Engineer: The target is a MoaD/ThiS family protein from Nitrososphaeria, possibly one domain of it. Where does our 80-residue minibinder sit?

Target: MITVDFLGGIRKIAGFSTVNINITNSSINEILTLLESEYDLENKIKESEIMIAINGVESSVLGGRGAKISSGDTVTILSVVHGG

Starting binder: SVPLAPKLLAKLEKLERESFALVRKLAGSMSADEIYALAKRLRLEAYDAVKGDVSKKIEQSAKVFLGRMQFELIKNFVKD

Computed backbone of the complex, before any changes:
């Protein structure tokens, strides 16, 4: 099971602050695809408007969108979108 | 991952303190996008400053330290 935490303004866009995904091994790209298709977030997560971390580490040092995610990991998605 | 040698860890911790001090000083005058860019630049500059002391076996551990620093800078200074 992988935990996805939404921080900042994206919580209001997503409609929840945490999602548990029942998969064993994945990547950031697969998690984003799943969130859009299975959790009704299609077109609500803009790549240019978010930062992604795995277990508190910014994802670009872990392989970016191809960074590997295992059961027990926490993926954090933080939006940079201003509310106005 | 592989533990960082004490001397390298001390260097990284010093760079981290300097990075936090700089962002704390500037964040009130920066947009969220500017803070994201600054945190990324500080991570990359910190790695360049220590890369001569980083062997292949500890390379990922040093990058993870700095990736954690980047995340904490953004989390602490980018407003909701």
């Amino acid at each position: 099971m992988i935990t996805v935490d939404f921080l900042g303004g994206i919580r209001k866009i997503a409609g929840f602050s945490t999602v548990n995904i029942n998969i064993t091994n994945s990547s950031i790209n697969e998690i984003l695809t799943l969130l859009e298709s299975e959790y009704d977030l299609e077109n609500k997560i803009k790549e240019s408007e978010i930062m992604i971390a795995i277990n508190g580490v910014e994802s670009s040092v872990l392989g970016g969108r191809g960074a590997k995610i295992s059961s027990g990991d926490t993926v954090t998605i933080l939006s940079v979108v201003h509310g106005g | 991952s592989v533990p960082l040698a004490p001397k390298l860890l001390a260097k990284l911790e010093k760079l981290e303190r300097e990075s936090f001090a700089l962002v704390r000083k500037l964040a009130g005058s920066m947009s969220a996008d500017e803070i994201y860019a600054l945190a990324k630049r500080l991570r990359l500059e910190a790695y360049d400053a220590v890369k001569g002391d980083v062997s292949k076996k500890i390379e990922q551990s040093a990058k993870v330290f700095l990736g954690r620093m980047q995340f904490e800078l953004i989390k602490n200074f980018v407003k909701d």

Analyst: Its second and third helices cover the target's strand residues Met51, Ala53 and Leu78, the stretch from Gly56 to Val61, and the loop around Val80. All structures and binding effects here are computed predictions, not measurements.

Engineer: What happens with binder Asp33 to His and Phe71 to Leu?

Analyst: The modelled interface deteriorates sharply, leaving no reliable pose. In the starting design, Phe71 on helix 3 rests against target Met51, Ala53, Gly56 and Thr76. Leucine may fill that patch poorly, though the helix 2 substitution could also contribute.

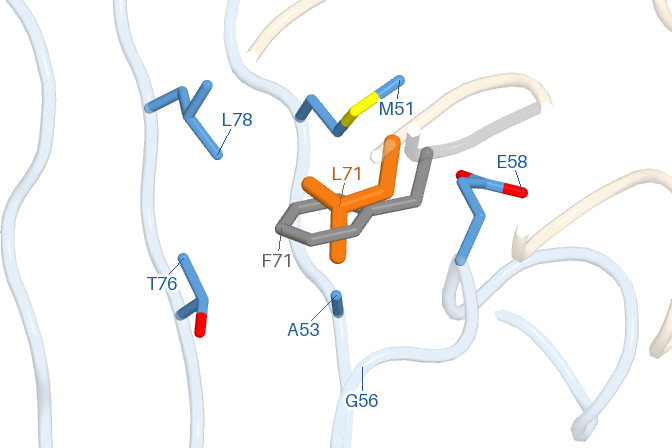
Phe71 to Leu near target Met51, Ala53 and Thr76, with the old side chain gray, the new orange and target residues blue. Throughout, dashed lines are the polar contacts of just the one model drawn; only those that persist from model to model count as bonds in the text.

Engineer: And Ala32 to Thr with Phe71 to Glu?

Analyst: Predicted affinity decreases greatly, again without a dependable pose. Burying a charge on the ring's largely nonpolar patch is probably costly, but neither substitution is isolated.

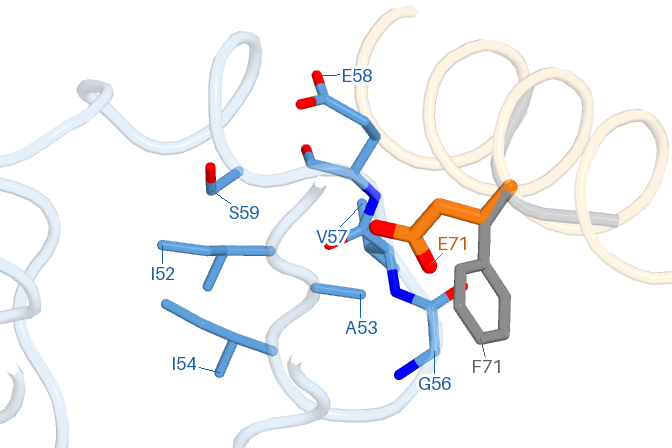
Phe71 to Glu, laid onto the earlier pose, near target Ala53, Gly56 and Glu58.

Engineer: What about Ile74 to Gly?

Analyst: The modelled interface deteriorates. Ile74 touches target Met51 and Leu78, whereas the glycine variant cannot be placed with confidence. Glycine removes the whole side chain and may also loosen helix 3.

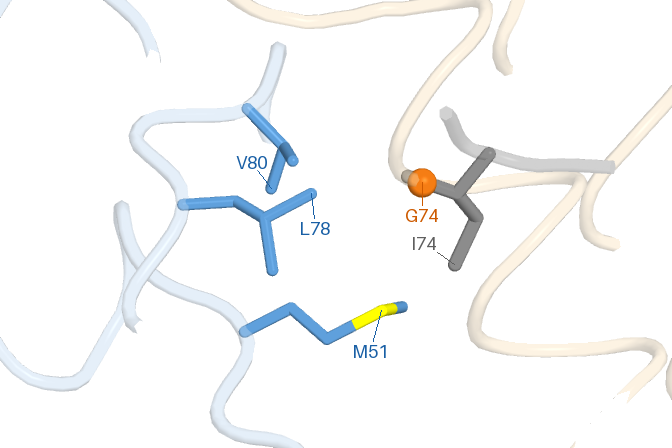
Ile74 to Gly beside target Met51, Leu78 and Val80.

Engineer: How do Ala32 to Leu and Val64 to Ala fare?

Analyst: Predicted affinity is essentially unchanged, so the starting design stays. Leu32 gains packing against target Val80, and binder Val78 reaches target Leu78, but shortening position 64 nearly removes its contact with target Val57. These effects may cancel.

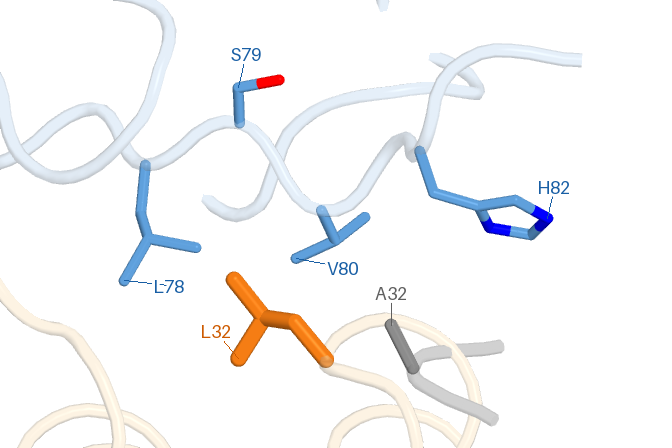
Ala32 to Leu near target Val80 and His82.

Engineer: What comes of Ala32 to Pro with Val78 to Ile?

Analyst: The modelled interface improves, making this the best design so far. Ala32 only grazes the target, while Pro32 rests on target Val81. In the binder's terminal loop, Ile78 meets target Val80, where valine has no lasting contact. Proline often suits a helix start, though either substitution could supply the gain.

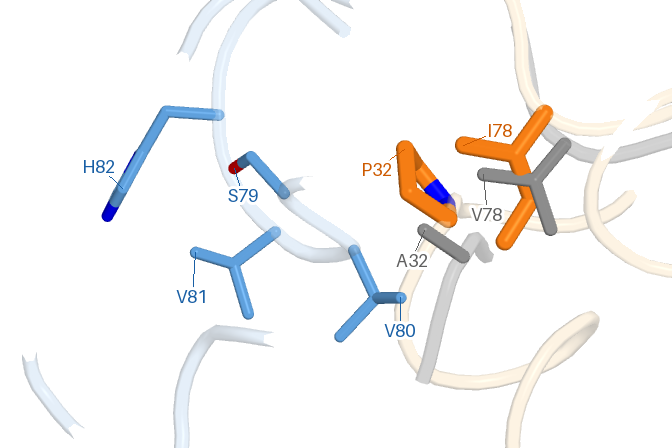
Ala32 to Pro and Val78 to Ile around target Val80 and Val81.

Engineer: On that background, Asp33 to Met?

Analyst: Predicted affinity increases, and Met33 is kept. Aspartate just brushes target Val80 and Val81; methionine packs against Val80 and forms a backbone-to-backbone hydrogen bond with it. A nonpolar side chain plausibly suits these valines better than a charge.

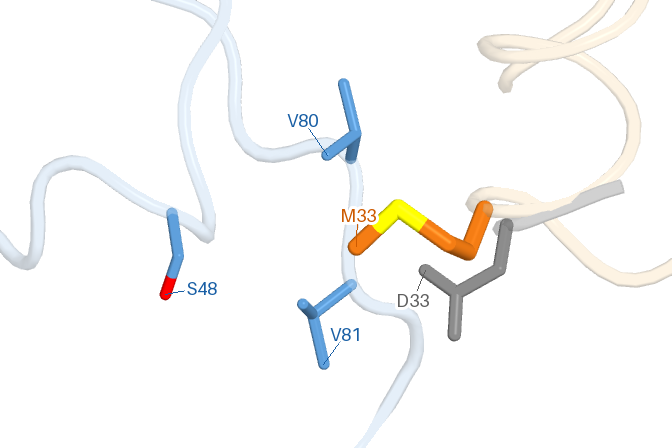
Asp33 to Met near target Ser48, Val80 and Val81.

Engineer: What does Lys75 to Trp do?

Analyst: The modelled interface deteriorates severely. Lys75, on helix 3, lightly touches target Leu78, and with tryptophan no trustworthy pose emerges. The ring may be too bulky, but that faint contact explains little.

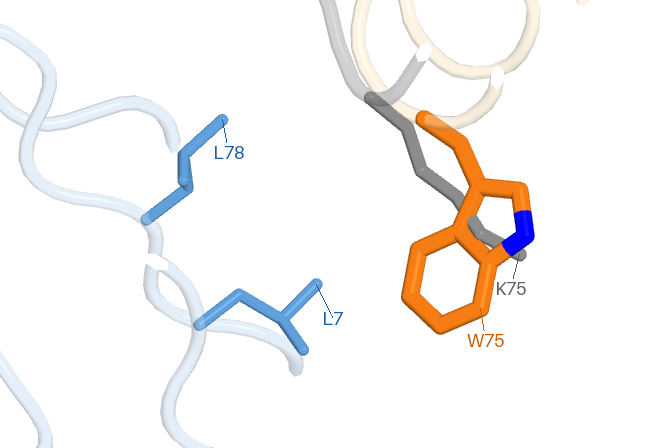
Lys75 to Trp beside target Leu7 and Leu78.

Engineer: And Pro32 to Val with Gln70 to Arg?

Analyst: Predicted affinity decreases steeply. Gln70 lies against target Glu58; arginine adds a salt bridge there and touches target Met51, while position 32 shifts from target Val81 to Val80. Binder Arg43 also pairs with Glu58, but Met33 loses its backbone bond and Arg68 leaves target Val57. Those losses may outweigh the charge pairs.

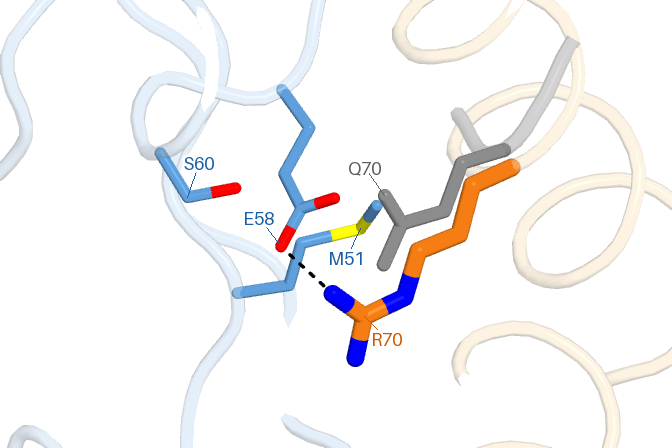
Gln70 to Arg near target Met51, Glu58 and Ser60.

Engineer: Suppose Gln70 to Arg comes with Phe71 to Tyr?

Analyst: Again, predicted affinity decreases greatly. Tyrosine keeps the ring's contacts and Arg70 pairs with target Glu58, yet hydrogen bonds from binder Met33 to target Val80 and binder Arg43 to target Ser60 disappear. Either substitution might nudge the binder out of alignment.

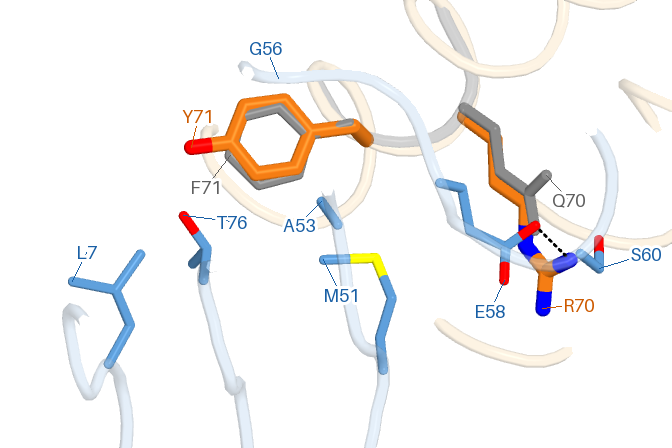
Phe71 to Tyr and Gln70 to Arg near target Met51, Ala53 and Glu58.

Engineer: How about Lys63 to Gly?

Analyst: The modelled interface deteriorates markedly. Lys63 lies against target Val61, which glycine hardly reaches, and binder Gln60 loses its hydrogen bond to that valine's backbone. Lysine's hydrocarbon stem probably provides packing, and glycine may weaken helix 3.

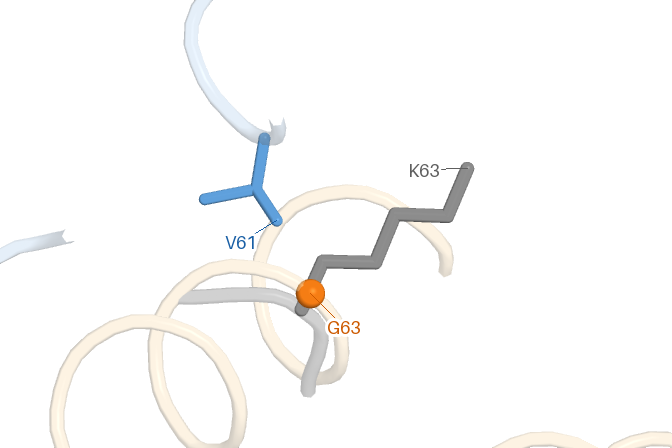
Lys63 to Gly beside target Val61.

Engineer: What follows from Arg43 to Thr?

Analyst: A large decrease in predicted affinity. From helix 2, Arg43 hydrogen-bonds to target Ser60 and leans on Val61. Threonine, apparently too short, holds neither, and binder Met33's backbone bond also goes.

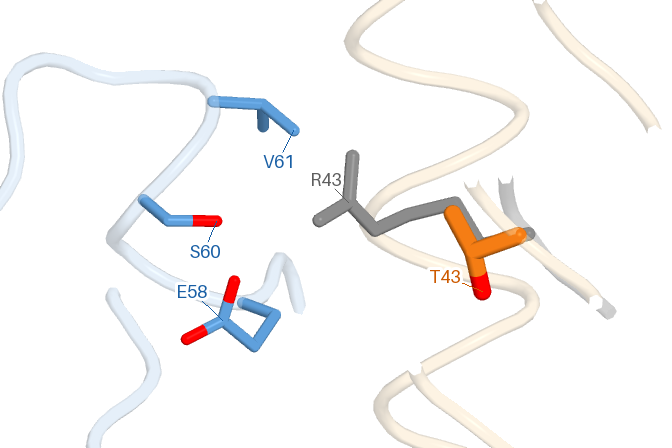
Arg43 to Thr near target Glu58, Ser60 and Val61.

Engineer: And Arg43 to Asn with Gln70 to Lys?

Analyst: The modelled interface deteriorates sharply. Asn43 also loses hold of the target, consistent with a need for reach. Lys70 forms a salt bridge with target Glu58, but the binder loses Met33's backbone bond, Tyr36's packing on target Met51 and Arg68's on target Val57.

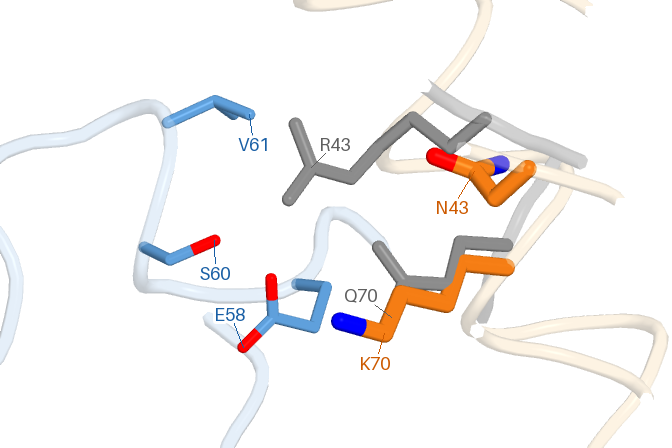
Gln70 to Lys and Arg43 to Asn near target Glu58, Ser60 and Val61.

Engineer: What about Gly67 to Lys with Lys79 to Leu?

Analyst: Predicted affinity decreases drastically, and no convincing pose remains. Gly67 brings helix 3 close enough for a backbone-to-backbone hydrogen bond with target Glu58, whereas Lys79 merely skims target His82. Crowding at 67 is the likelier cause, though it is not isolated.

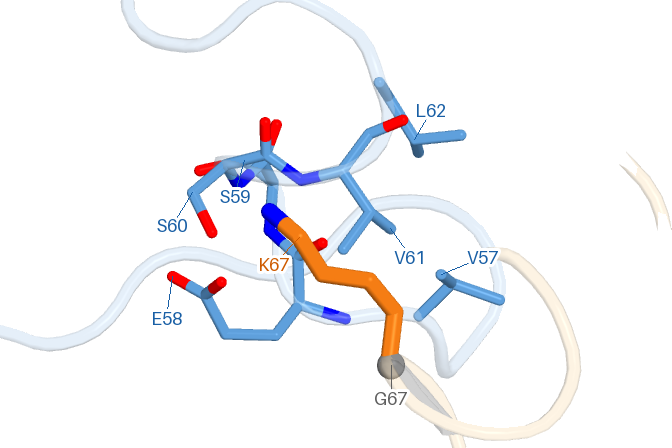
Gly67 to Lys, laid onto the earlier pose, near target Val57, Glu58 and Val61.

Engineer: How does Gln70 to Tyr fare?

Analyst: The modelled interface deteriorates. Tyrosine keeps target Glu58 and adds Met51, while binder Tyr36 loses Met51. Binder Arg43 gains a salt bridge to Glu58 but leaves target Val61, and Met33's backbone bond disappears. The ring may gain contact at its neighbours' expense.

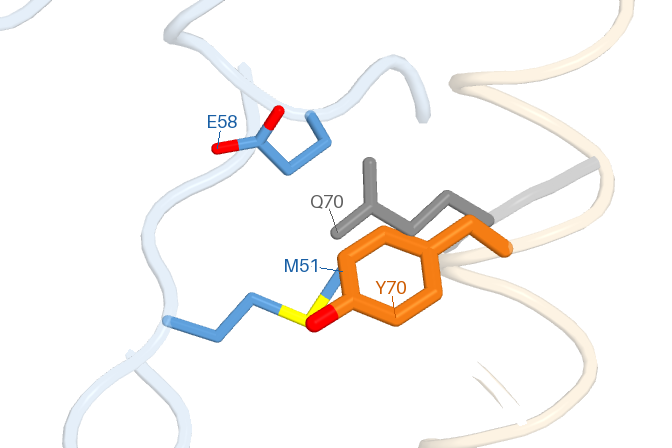
Gln70 to Tyr beside target Met51 and Glu58.

Engineer: And Gly52 to Ser with Ile74 to Ala?

Analyst: Predicted affinity increases, and both are carried forward. The contacts do not explain it: position 52 has no stable target contact either way, Ala74 keeps target Met51 but loses Leu78, and binder Ile78 loosens from target Val80. Both substitutions might favor helix formation.

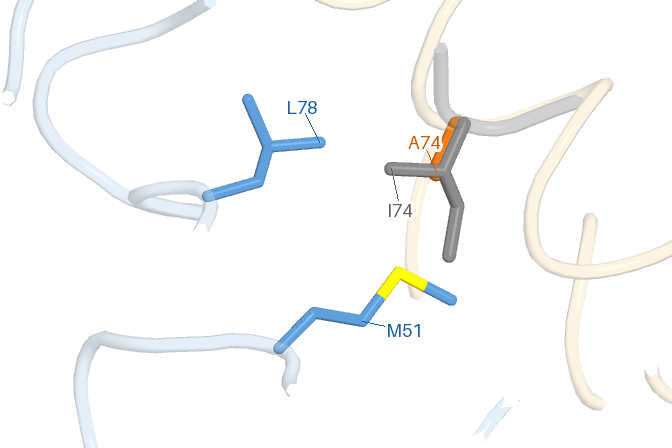
Ile74 to Ala beside target Met51 and Leu78.

Engineer: From there, Val64 to Leu with Ala74 to Met?

Analyst: The modelled interface deteriorates. Leu64 retains target Val57, and binder Met74 and Ile78 both reach target Leu78. However, binder Tyr36 loses target Met51, and Gln60 its bond to target Val61. Extra bulk on helix 3 may disturb the fit.

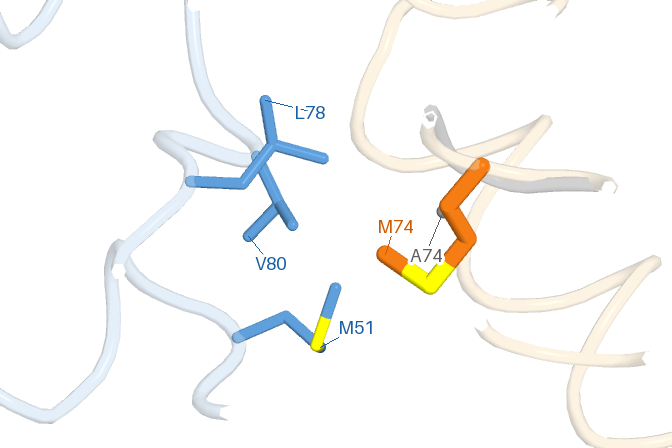
Ala74 to Met near target Met51, Leu78 and Val80.

Engineer: What do Ser52 to Ala and Ile78 to Val give?

Analyst: A decrease in predicted affinity. Position 52 still has no lasting target contact. Val78 settles against target Val80, binder Tyr36 bonds to target Ile50's backbone, and binder Met33 gains target Val81 but loses its backbone bond. These mixed changes offer no clear cause.

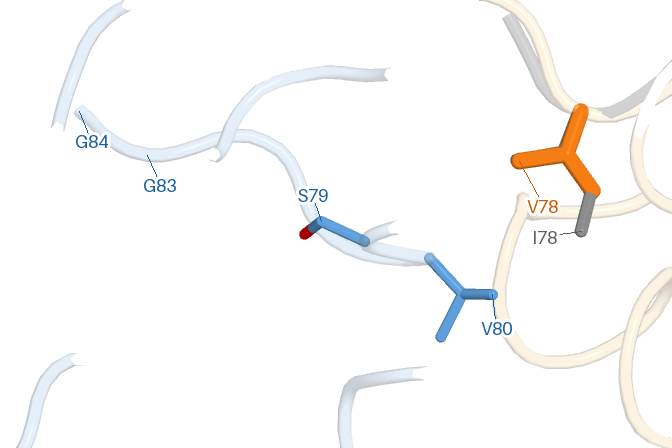
Ile78 to Val near target Ser79, Val80 and Gly83.

Engineer: And Ile78 to Tyr with Lys79 to Asn?

Analyst: Predicted affinity decreases. Tyr78 lies against target Gly8 and Leu78 instead of brushing Ser79, Val80 and Gly83, while Asn79 gives up lysine's light contacts with the target's tail. Drawing the binder's loop away from that tail may be unfavorable.

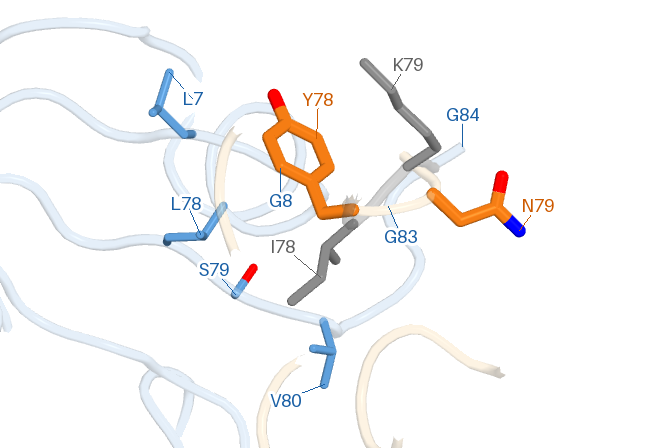
Ile78 to Tyr and Lys79 to Asn near target Gly8, Leu78 and Gly83.

Engineer: What about Tyr36 to Lys with Ile58 to Glu?

Analyst: The modelled interface improves, and both are kept. Lys36 preserves tyrosine's packing on target Met51 and Val80 and adds hydrogen bonds to the backbones of target Glu47, Ser48 and Ile50. Binder Phe71 trades target Gly56 for Glu58 and Leu78, and Ile78 regains target Val80, although Met33's backbone bond goes. Lysine's amine plausibly suits the backbone carbonyls, but the binder's own Glu58, without lasting target contact, could help indirectly.

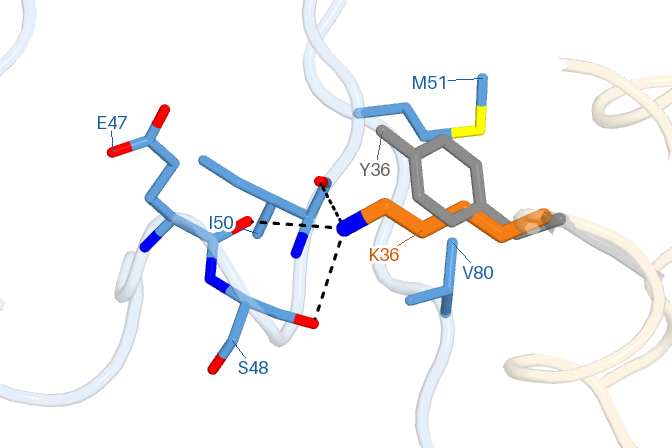
Tyr36 to Lys near target Glu47, Ser48, Ile50 and Met51.

Engineer: Which design is best overall?

Analyst: That variant, with far higher predicted affinity than the start. It carries Pro32, Met33, Lys36, Ser52, Glu58, Ala74 and Ile78.

Final binder: SVPLAPKLLAKLEKLERESFALVRKLAGSMSPMEIKALAKRLRLEAYDAVKSDVSKKEEQSAKVFLGRMQFELAKNFIKD

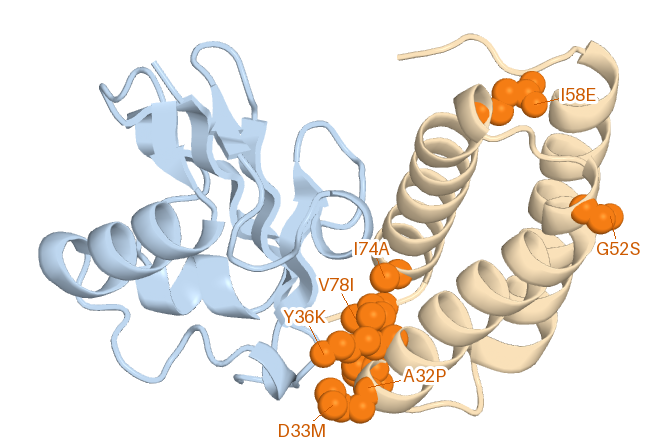
The final complex, with the target pale blue, the binder pale orange and side chains that differ from the start as orange spheres.

Engineer: So what does this target want from a binder?

Analyst: The predictions favor a close-fitting helix 3, with Phe71 on the target's Met51 and Ala53 patch, Gly67 against target Glu58, and Lys63 along target Val61. On helix 2, they favor long basic side chains: Arg43 reaching target Ser60, and Lys36 reaching backbone carbonyls. Nonpolar Pro32, Met33 and Ile78 suit the target's Val80 loop, and alanine suffices at binder position 74. Of the retained substitutions, only Met33 is assessed alone.

They disfavor glycine at binder positions 63 and 74, shorter side chains at 43, tryptophan at 75 and, on paired evidence, replacing Gly67 or Phe71. Glutamine remains preferred at 70, where every variant with an added salt bridge or extra packing loses contacts elsewhere and has lower predicted affinity.